Scientist: The target is a DUF1573 domain-containing protein from Aquimarina: MKTKITYVLASIIFSFALSSCGNSNQDNTAETLAMHTEPNEQKSNTAVAVMTFSETEFDFGTVAEGDILEHTFSFTNTGNAPLVIVNAKGSCGCTVSNWPKEPIAPGATEKMLVKFNTNGKPNQQNKQVTITTNSAVGKQILKIKAMVTPKIKNAVSGIPLSK

The starting binder is a nanobody, numbered sequentially along its chain: QVQLVESGGGLVQAGGTLKLSCAASGSIDDFYWMAWYRQAPGKQRELVASILGGEFTEYADSVKGRFTISKDNAENTLYLRMNSLKPEDTAVYYCKALYLPGSRFDYYWGQGTQVTVSS

The two are predicted to dock like this:
């Protein structure tokens, strides 16, 4: 029957996987000649931006509640393509001010100002800034810490002082 | 020689729509990053919108949801579609692009197009 012979040919070819590997193995000589256009230095390497911070964490130590804390993080584009900061967002009470809006050249160093409003945020505070870029990593995390001494309040509840 | 030429500005009533164009003399694919800036009378020039390749767009807070930046490679043109225009959008609008062929890091500016939004 016609279909049986067709089955045998198709099945054998599909089952052996030799058809997928047979020519790719050692025919590089002819293809090498056809690839005289060489994957050389003019074949652009994958261009990547790399955001490299000098530090990724900063501890403000002990501060008073109500203080506005500021720290400037420095970073360099250590990649070979322009670096673009798409977004920079802090966790609650933490804001990013005046981050670079234009592309940052390879090798250039820039600054990112982080502010933290401690009002209403007593005791140990751990905050993050999430930076979204065109780098391969895509997102970078900065961390800040502070021990926020609570505001001194009049002893209106719980403690019967002469006041 | 790279040139950027803006067009599509004009007078429009508040709530109106305009579409700005920035025609490039080189291939627009050769521009790594492109943007629209604006400068209102007596104010500093500010970034309005930017586009990185075809992947990332960014907008100033004052225009989010109203303005749309786009590239058209077939027309070799950057666009800014401006909806729900307000008198505060009155400014000269500038196209800016980063041209990256070779290893140079070169910015180019257009000459600007006036947008006036009447109340």
């Amino acid at each position: 029957m016609k279909t049986k012979i067709t089955y045998v040919l198709a099945s054998i070819i599909f089952s052996f996987a030799l058809s997928s590997c047979g020519n790719s193995n050692q025919d590089n000589t002819a293809e090498t000649l056809a690839m005289h256009t060489e994957p050389n230095e003019q074949k652009s390497n994958t261009a990547v931006a790399v955001m490299t911070f000098s530090e990724t964490e900063f501890d403000f130590g002990t501060v008073a509640e109500g203080d506005i804390l500021e720290h400037t993080f420095s970073f360099t584009n250590t990649g070979n393509a322009p670096l673009v900061i798409v977004n920079a967002k802090g966790s609650c009470g933490c804001t990013v001010s005046n981050w670079p809006k234009e592309p940052i050249a390879p090798g250039a160093t820039e600054k990112m100002l982080v502010k933290f409003n401690t009002n209403g945020k007593p005791n140990q505070q751990n905050k993050q800034v999430t930076i979204t870029t065109n780098s391969a990593v895509g997102k970078q995390i900065l961390k800040i810490k502070a021990m926020v001494t609570p505001k001194i309040k009049n002893a209106v509840s719980g403690i019967p002082l002469s006041k | 020689q790279v040139q950027l030429v803006e067009s599509g500005g004009g007078l429009v009533q508040a709530g109106g729509t305009l579409k700005l164009s920035c025609a490039a003399s080189g291939s627009i694919d050769d521009f790594y990053w492109m943007a629209w800036y604006r400068q209102a009378p007596g104010k500093q020039r500010e970034l309005v919108a930017s586009i990185l390749g075809g992947e990332f767009t960014e907008y100033a807070d004052s225009v989010k949801g109203r303005f749309t930046i786009s590239k058209d490679n077939a027309e070799n043109t950057l666009y800014l579609r401006m909806n729900s225009l307000k008198p505060e959008d009155t400014a000269v609008y500038y196209c800016k692009a980063l041209y990256l062929p070779g290893s140079r890091f070169d910015y180019y500016w257009g000459q600007g197009t006036q947008v006036t939004v009447s109340s």

How does it sit?

Colleague: Every structure and binding outcome here is computed, and none is measured. The nanobody lies mainly against the target's loops. In CDR1, Tyr32 touches target Pro82, while Trp33 covers target Val84, Glu102 and Pro103. In CDR2, Leu52 meets target Val84 and Phe56 meets strand residue Val86. CDR3's Leu98, Leu100, Phe105 and Tyr107 gather around target Pro82, Pro103 and Ala105. Target Glu102 makes a hydrogen bond with framework Tyr37 and a salt bridge with CDR3's Lys96, and framework Leu47 rests against target Lys101.

Scientist: With that as the parent sequence, what would you expect Y32T to do to binding?

Colleague: Probably weaken it. Binder Tyr32 packs against target Pro82 and hydrogen-bonds to both its backbone and Asn134. Threonine has a hydroxyl too, but is presumably too short to do that work. The variant has no reliable predicted placement on the target.

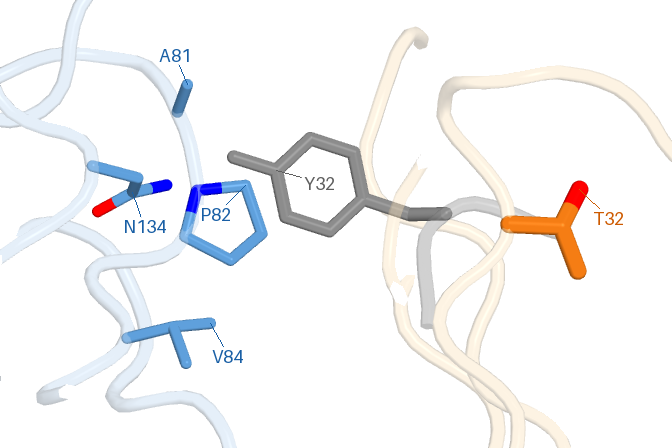
Y32T laid onto the parent's pose near target Pro82 and Asn134, with the old side chain gray, the new one orange and target residues blue. Only one of the repeated predictions is pictured each time, with dashes for its possible hydrogen bonds; the text follows the consensus of the predictions, so the two can differ.

Scientist: Is G102S, in CDR3, likely to make the binder stickier?

Colleague: No, binding is likely unchanged. Binder Gly102 has no stable contact, and serine only grazes target Ala47. The pose moves and binder Glu58 gains a salt bridge with target Lys101, without a net benefit. The parent stays.

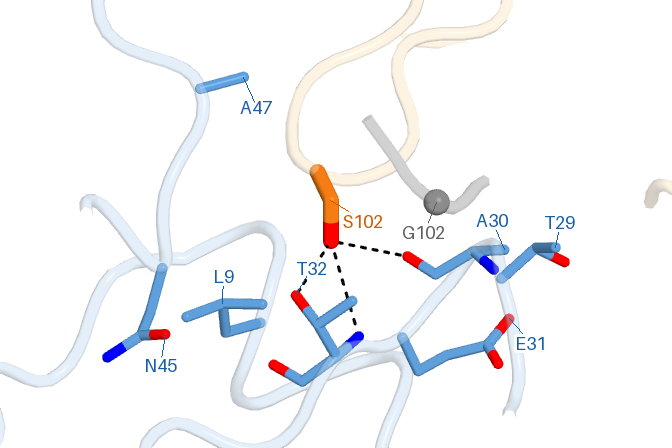
G102S near target Asn45 and Ala47, with the parent laid onto the new pose.

Scientist: Would you anticipate Y32R binding less well than the parent?

Colleague: Yes, weaker binding is predicted, and no dependable pose emerges. Arginine has length and hydrogen-bond donors, but it is flexible and charged. It may be a poor substitute for a rigid ring against target Pro82 that also positions a hydroxyl by Asn134.

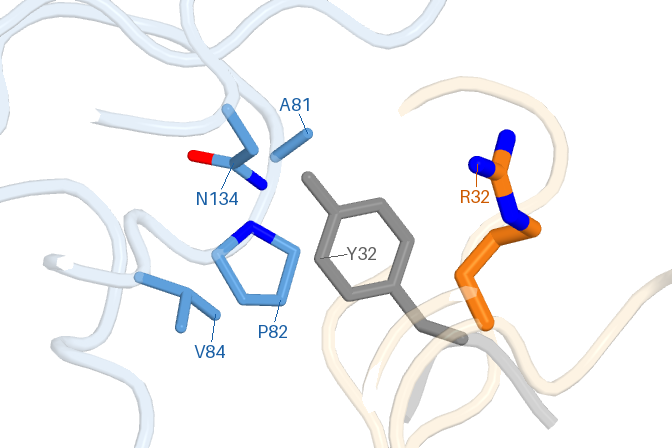
Y32R beside target Ala81, Pro82, Val84 and Asn134.

Scientist: Is the L52Y+E58F+L100M version a better binder than the parent?

Colleague: Yes, it's predicted to be better, and it becomes the parent sequence. In a shifted pose, CDR2's Tyr52 keeps leucine's contact with target Val84 and extends to Asn134. Also in CDR2, Glu58 only brushes target Val86, whereas Phe58 lies against Lys101, whose long hydrocarbon stem can suit a ring. CDR3's Met100 stays on target Pro82. The added aromatic packing plausibly helps, though the three mutations share the credit.

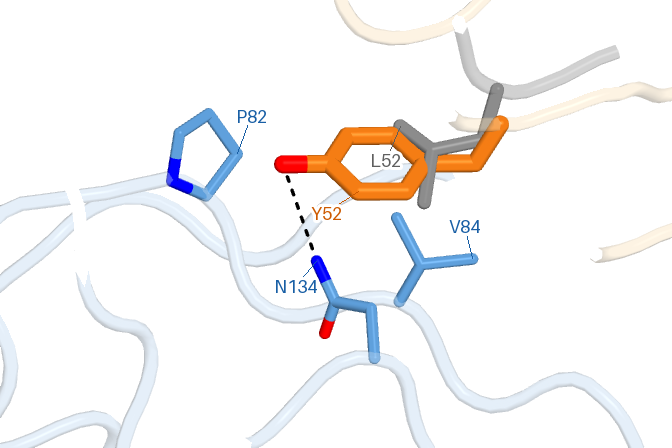
L52Y beside target Pro82, Val84 and Asn134.

Scientist: Pick the word for Y52F+F56I: stronger or weaker?

Colleague: Neither; predicted binding is about equal, so the parent stays. The pose adjusts, but binder Phe52 still covers target Val84 and Asn134, suggesting the hydroxyl is dispensable. Binder Ile56 keeps target Val86 while giving up the contact that Phe56 makes with Asn134 in this parent.

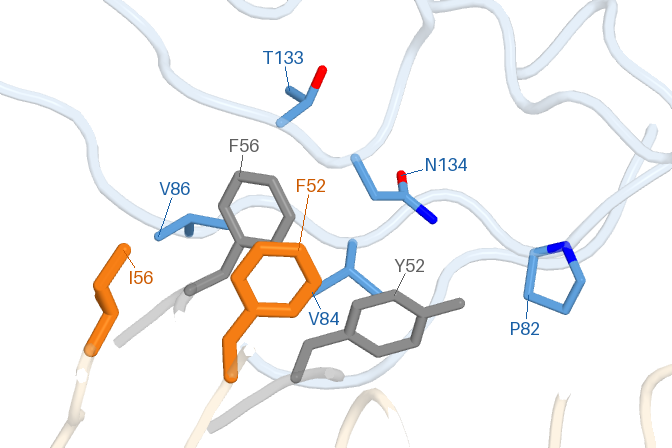
Y52F+F56I near target Val84, Val86 and Asn134.

Scientist: What should K96Q+F105P, both in CDR3, do to binding?

Colleague: Probably weaken it greatly, with no trustworthy pose left. Neutral glutamine cannot reproduce binder Lys96's salt bridge to target Glu102. Proline removes the aromatic ring lying on target Ala105 and Pro106, and constrains the binder's backbone. Either could be responsible.

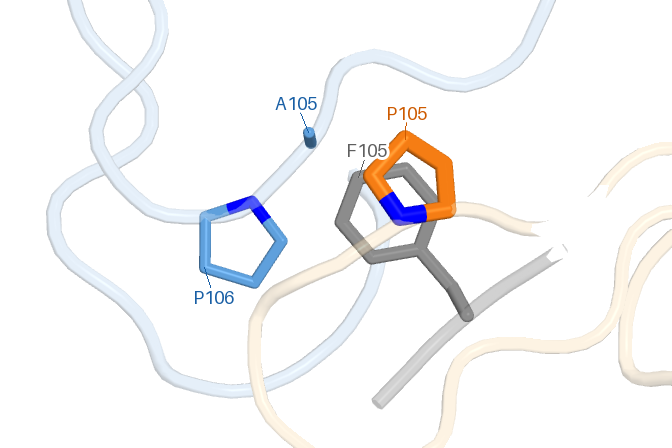
F105P laid onto the parent's pose near target Ala105 and Pro106.

Scientist: Is G102S+S103F likely to make it stickier?

Colleague: Yes, likely stickier, and both mutations are carried forward. Neither CDR3 position holds a steady contact in the parent. The pose shifts and Ser102 still holds none, but Phe103 reaches target Thr46 and Ala47, small loop residues that a broad ring can cover. Since G102S alone makes little difference in the earlier parent, phenylalanine is the likelier source of the gain.

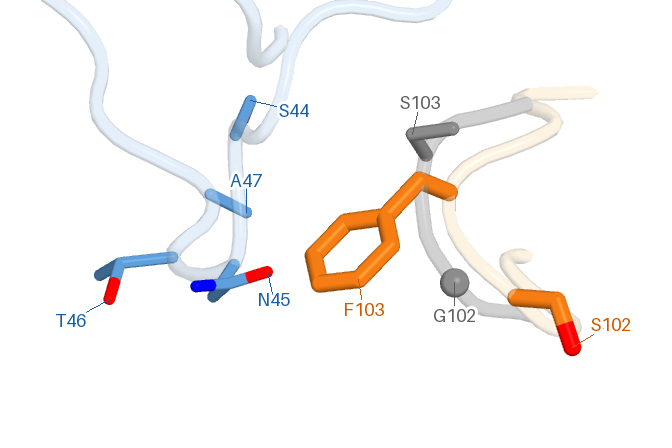
G102S+S103F near target Asn45, Thr46 and Ala47, with the parent laid onto the new pose.

Scientist: Would you anticipate Y52K binding less well than this parent?

Colleague: Yes, weaker binding is expected. Binder Tyr52 sits firmly against target Val84 and Asn134, while lysine hardly reaches them. A slender, charged side chain seems ill suited to covering valine. Binder Phe58 picks up target Trp99 as the pose moves, evidently without compensating.

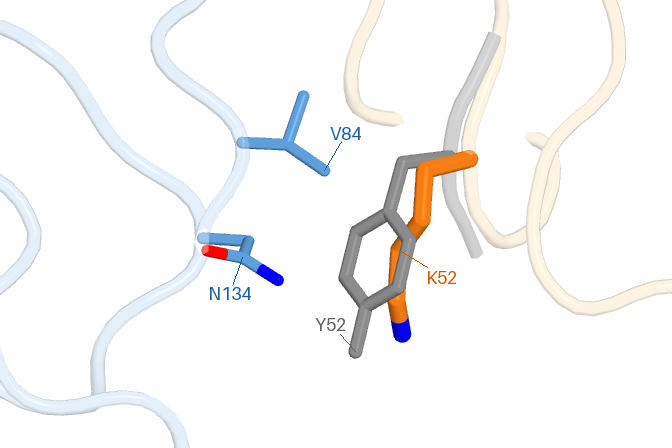
Y52K near target Val84 and Asn134, with the parent laid onto the new pose.

Scientist: Does W33V+D106T+Y108S make a better binder?

Colleague: No, it's predicted to be a much poorer one, with no convincing placement. Binder Trp33 spans target Val84, Glu102 and Pro103, far more surface than valine can cover. That makes it the main suspect, since CDR3's Asp106 and Tyr108 have no lasting target contacts. Their replacements could still disturb the loop's shape.

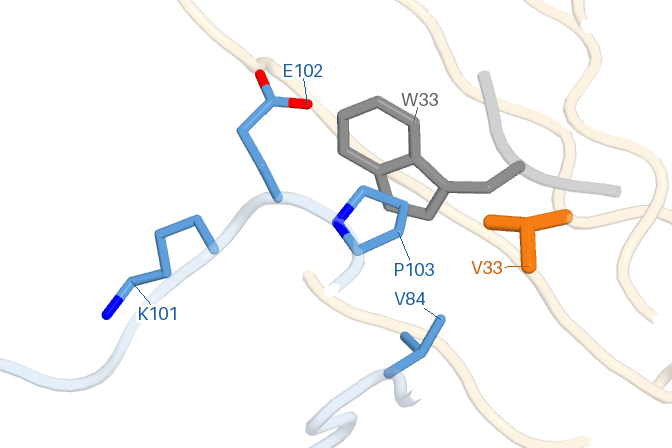
W33V beside target Val84, Lys101, Glu102 and Pro103.

Scientist: And Y32L: stronger or weaker?

Colleague: Weaker, by prediction. In an altered pose, binder Leu32 still packs against target Pro82, but it cannot make tyrosine's hydrogen bonds to that residue's backbone and Asn134. Hydrophobic contact alone appears insufficient here.

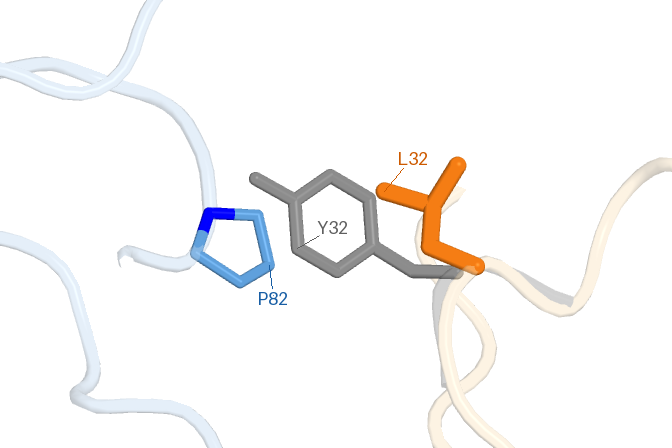
Y32L beside target Pro82, with the parent laid onto the new pose.

Scientist: What do you expect from Y32H+F56I+F58W?

Colleague: It's predicted to weaken binding. The pose moves, and binder His32 keeps none of tyrosine's contacts with target Pro82 and Asn134. In CDR2, Ile56 retains target Val86, and the larger Trp58 adds Trp99 alongside Lys101. The other substitutions at binder position 32 point toward histidine as the cause, although this variant doesn't isolate it.

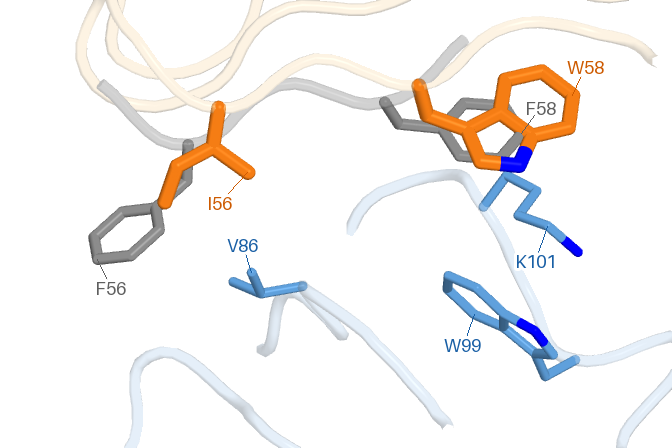
F56I+F58W near target Val86, Trp99 and Lys101.

Scientist: Is F31N, in CDR1, likely to make the binder stickier?

Colleague: Yes, likely much stickier, and this becomes the parent sequence. Neither phenylalanine nor asparagine there touches the target consistently, so direct contacts don't explain it. The binder resettles: its Tyr52 gains target Val86, its Met100 gains Leu83 and Val84, and its Trp33 loses Val84. The small polar residue might favor a different CDR1 shape, but that is conjecture.

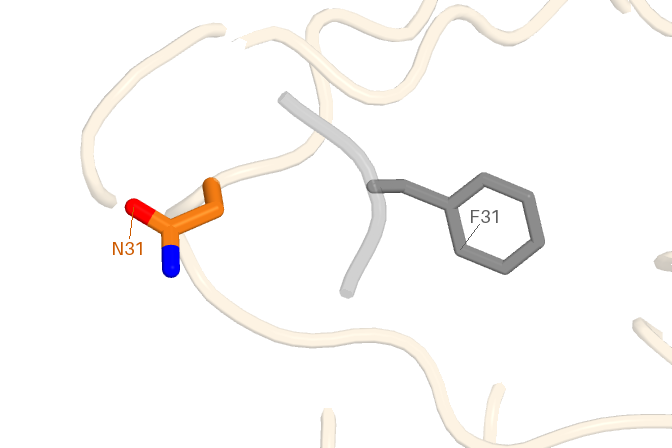
F31N with the parent laid onto the new pose and no target residue close enough to draw.

Scientist: Would you anticipate P101K, in CDR3, binding less well?

Colleague: No, comparable binding is anticipated, and the parent stays. Proline and lysine alike only skim target Ala47. This binder position seems peripheral enough to accept a charge and the loss of proline's rigidity.

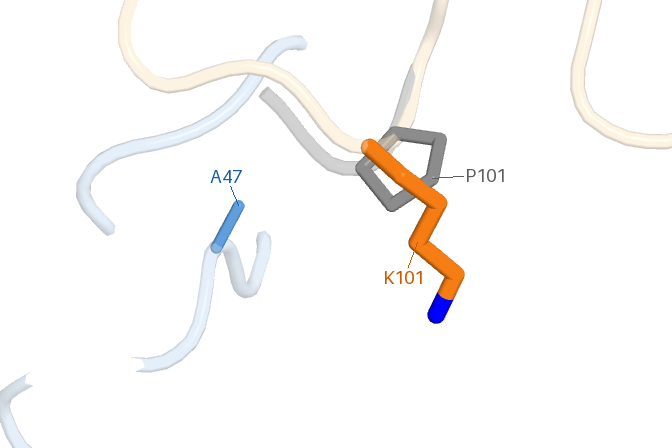
P101K near target Ala47.

Scientist: Is F56Y+F105V a better binder than the parent?

Colleague: No, they're predicted to be on par, so it isn't adopted. Binder Tyr56 keeps phenylalanine's contact with target Val86. Binder Phe105 now spreads over target Pro82, Pro103, Ile104 and Ala105, whereas valine, in a shifted pose, holds only Ala105. That smaller hydrophobic contact may suffice, or Tyr56 may offset a loss.

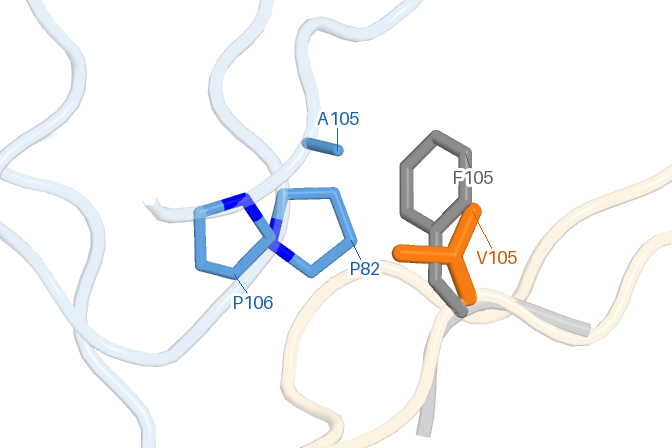
F105V near target Pro82, Ala105 and Pro106, with the parent laid onto the new pose.

Scientist: Stronger or weaker for F56L+R104P?

Colleague: Much weaker, the predictions say. Binder Leu56 keeps target Val86 and adds Asn134. CDR3's Arg104 only brushes target Pro82, and proline loses even that. As the pose changes, binder Leu47 gains target Lys101, but binder Tyr52 leaves Val84 and Val86, and Met100 leaves Leu83. Proline may distort CDR3, though leucine's part cannot be separated out.

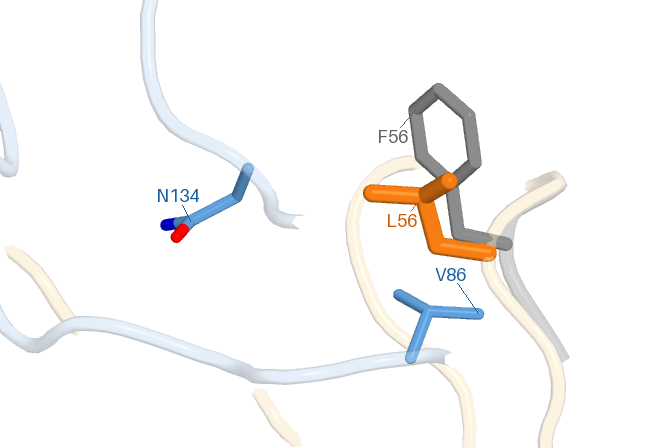
F56L near target Val86 and Asn134, with the parent laid onto the new pose.

Scientist: What would you expect F105A to do?

Colleague: Probably weaken binding greatly. Alanine keeps none of binder Phe105's packing on target Pro82 and Pro103 through Ala105. The binder also shifts, its Tyr52 losing target Val86 and its Met100 losing Leu83. Given the valine variant's result, this position seems to need enough hydrophobic bulk to reach the target, though not necessarily a ring.

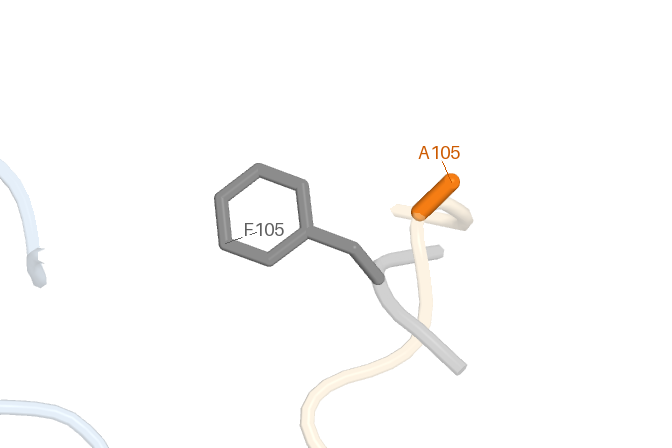
F105A with the parent laid onto the new pose and no target residue close enough to draw.

Scientist: Which design comes out best overall?

Colleague: The one carrying F31N+L52Y+E58F+L100M+G102S+S103F, predicted to bind far better than the start, with a confidently modelled interface: QVQLVESGGGLVQAGGTLKLSCAASGSIDDNYWMAWYRQAPGKQRELVASIYGGEFTFYADSVKGRFTISKDNAENTLYLRMNSLKPEDTAVYYCKALYMPSFRFDYYWGQGTQVTVSS

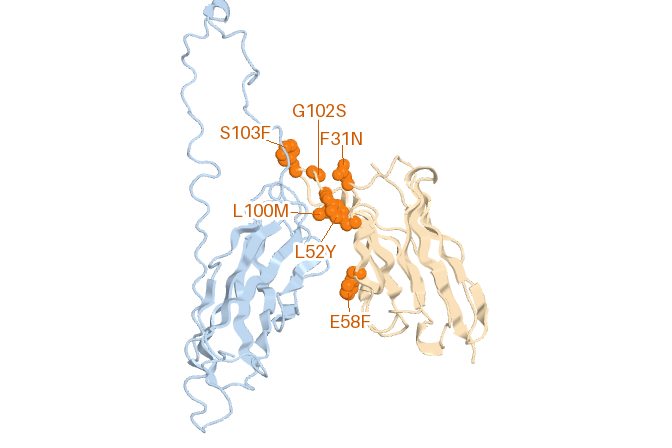
The whole final complex, with the target pale blue, the binder pale orange and side chains that differ from the start as orange spheres.

Scientist: So what does this target want from a binder?

Colleague: The predictions favor broad hydrophobic and aromatic cover of its loops. Binder Trp33, Leu98, Met100 and Phe105 cover the region around target Pro82 and Pro103, while Tyr37 hydrogen-bonds to target Glu102. A ring at binder position 52 suits target Val84, Val86 and Asn134, and position 56 appears to accept several largely hydrophobic side chains against Val86. Binder Phe58 lies on target Lys101, and Phe103 extends the interface to target Asn45 through Ala47 and Asn80. Away from direct contact, asparagine is strongly favored over phenylalanine at binder position 31.

They also favor keeping binder Tyr32: every replacement fares worse in the earlier parents, although it is not among the final design's main contacts. Avoid lysine at binder position 52 and alanine at 105. Be wary of shrinking Trp33, neutralizing Lys96 or putting proline at 104 or 105, though the evidence against each of those comes only from combined mutations.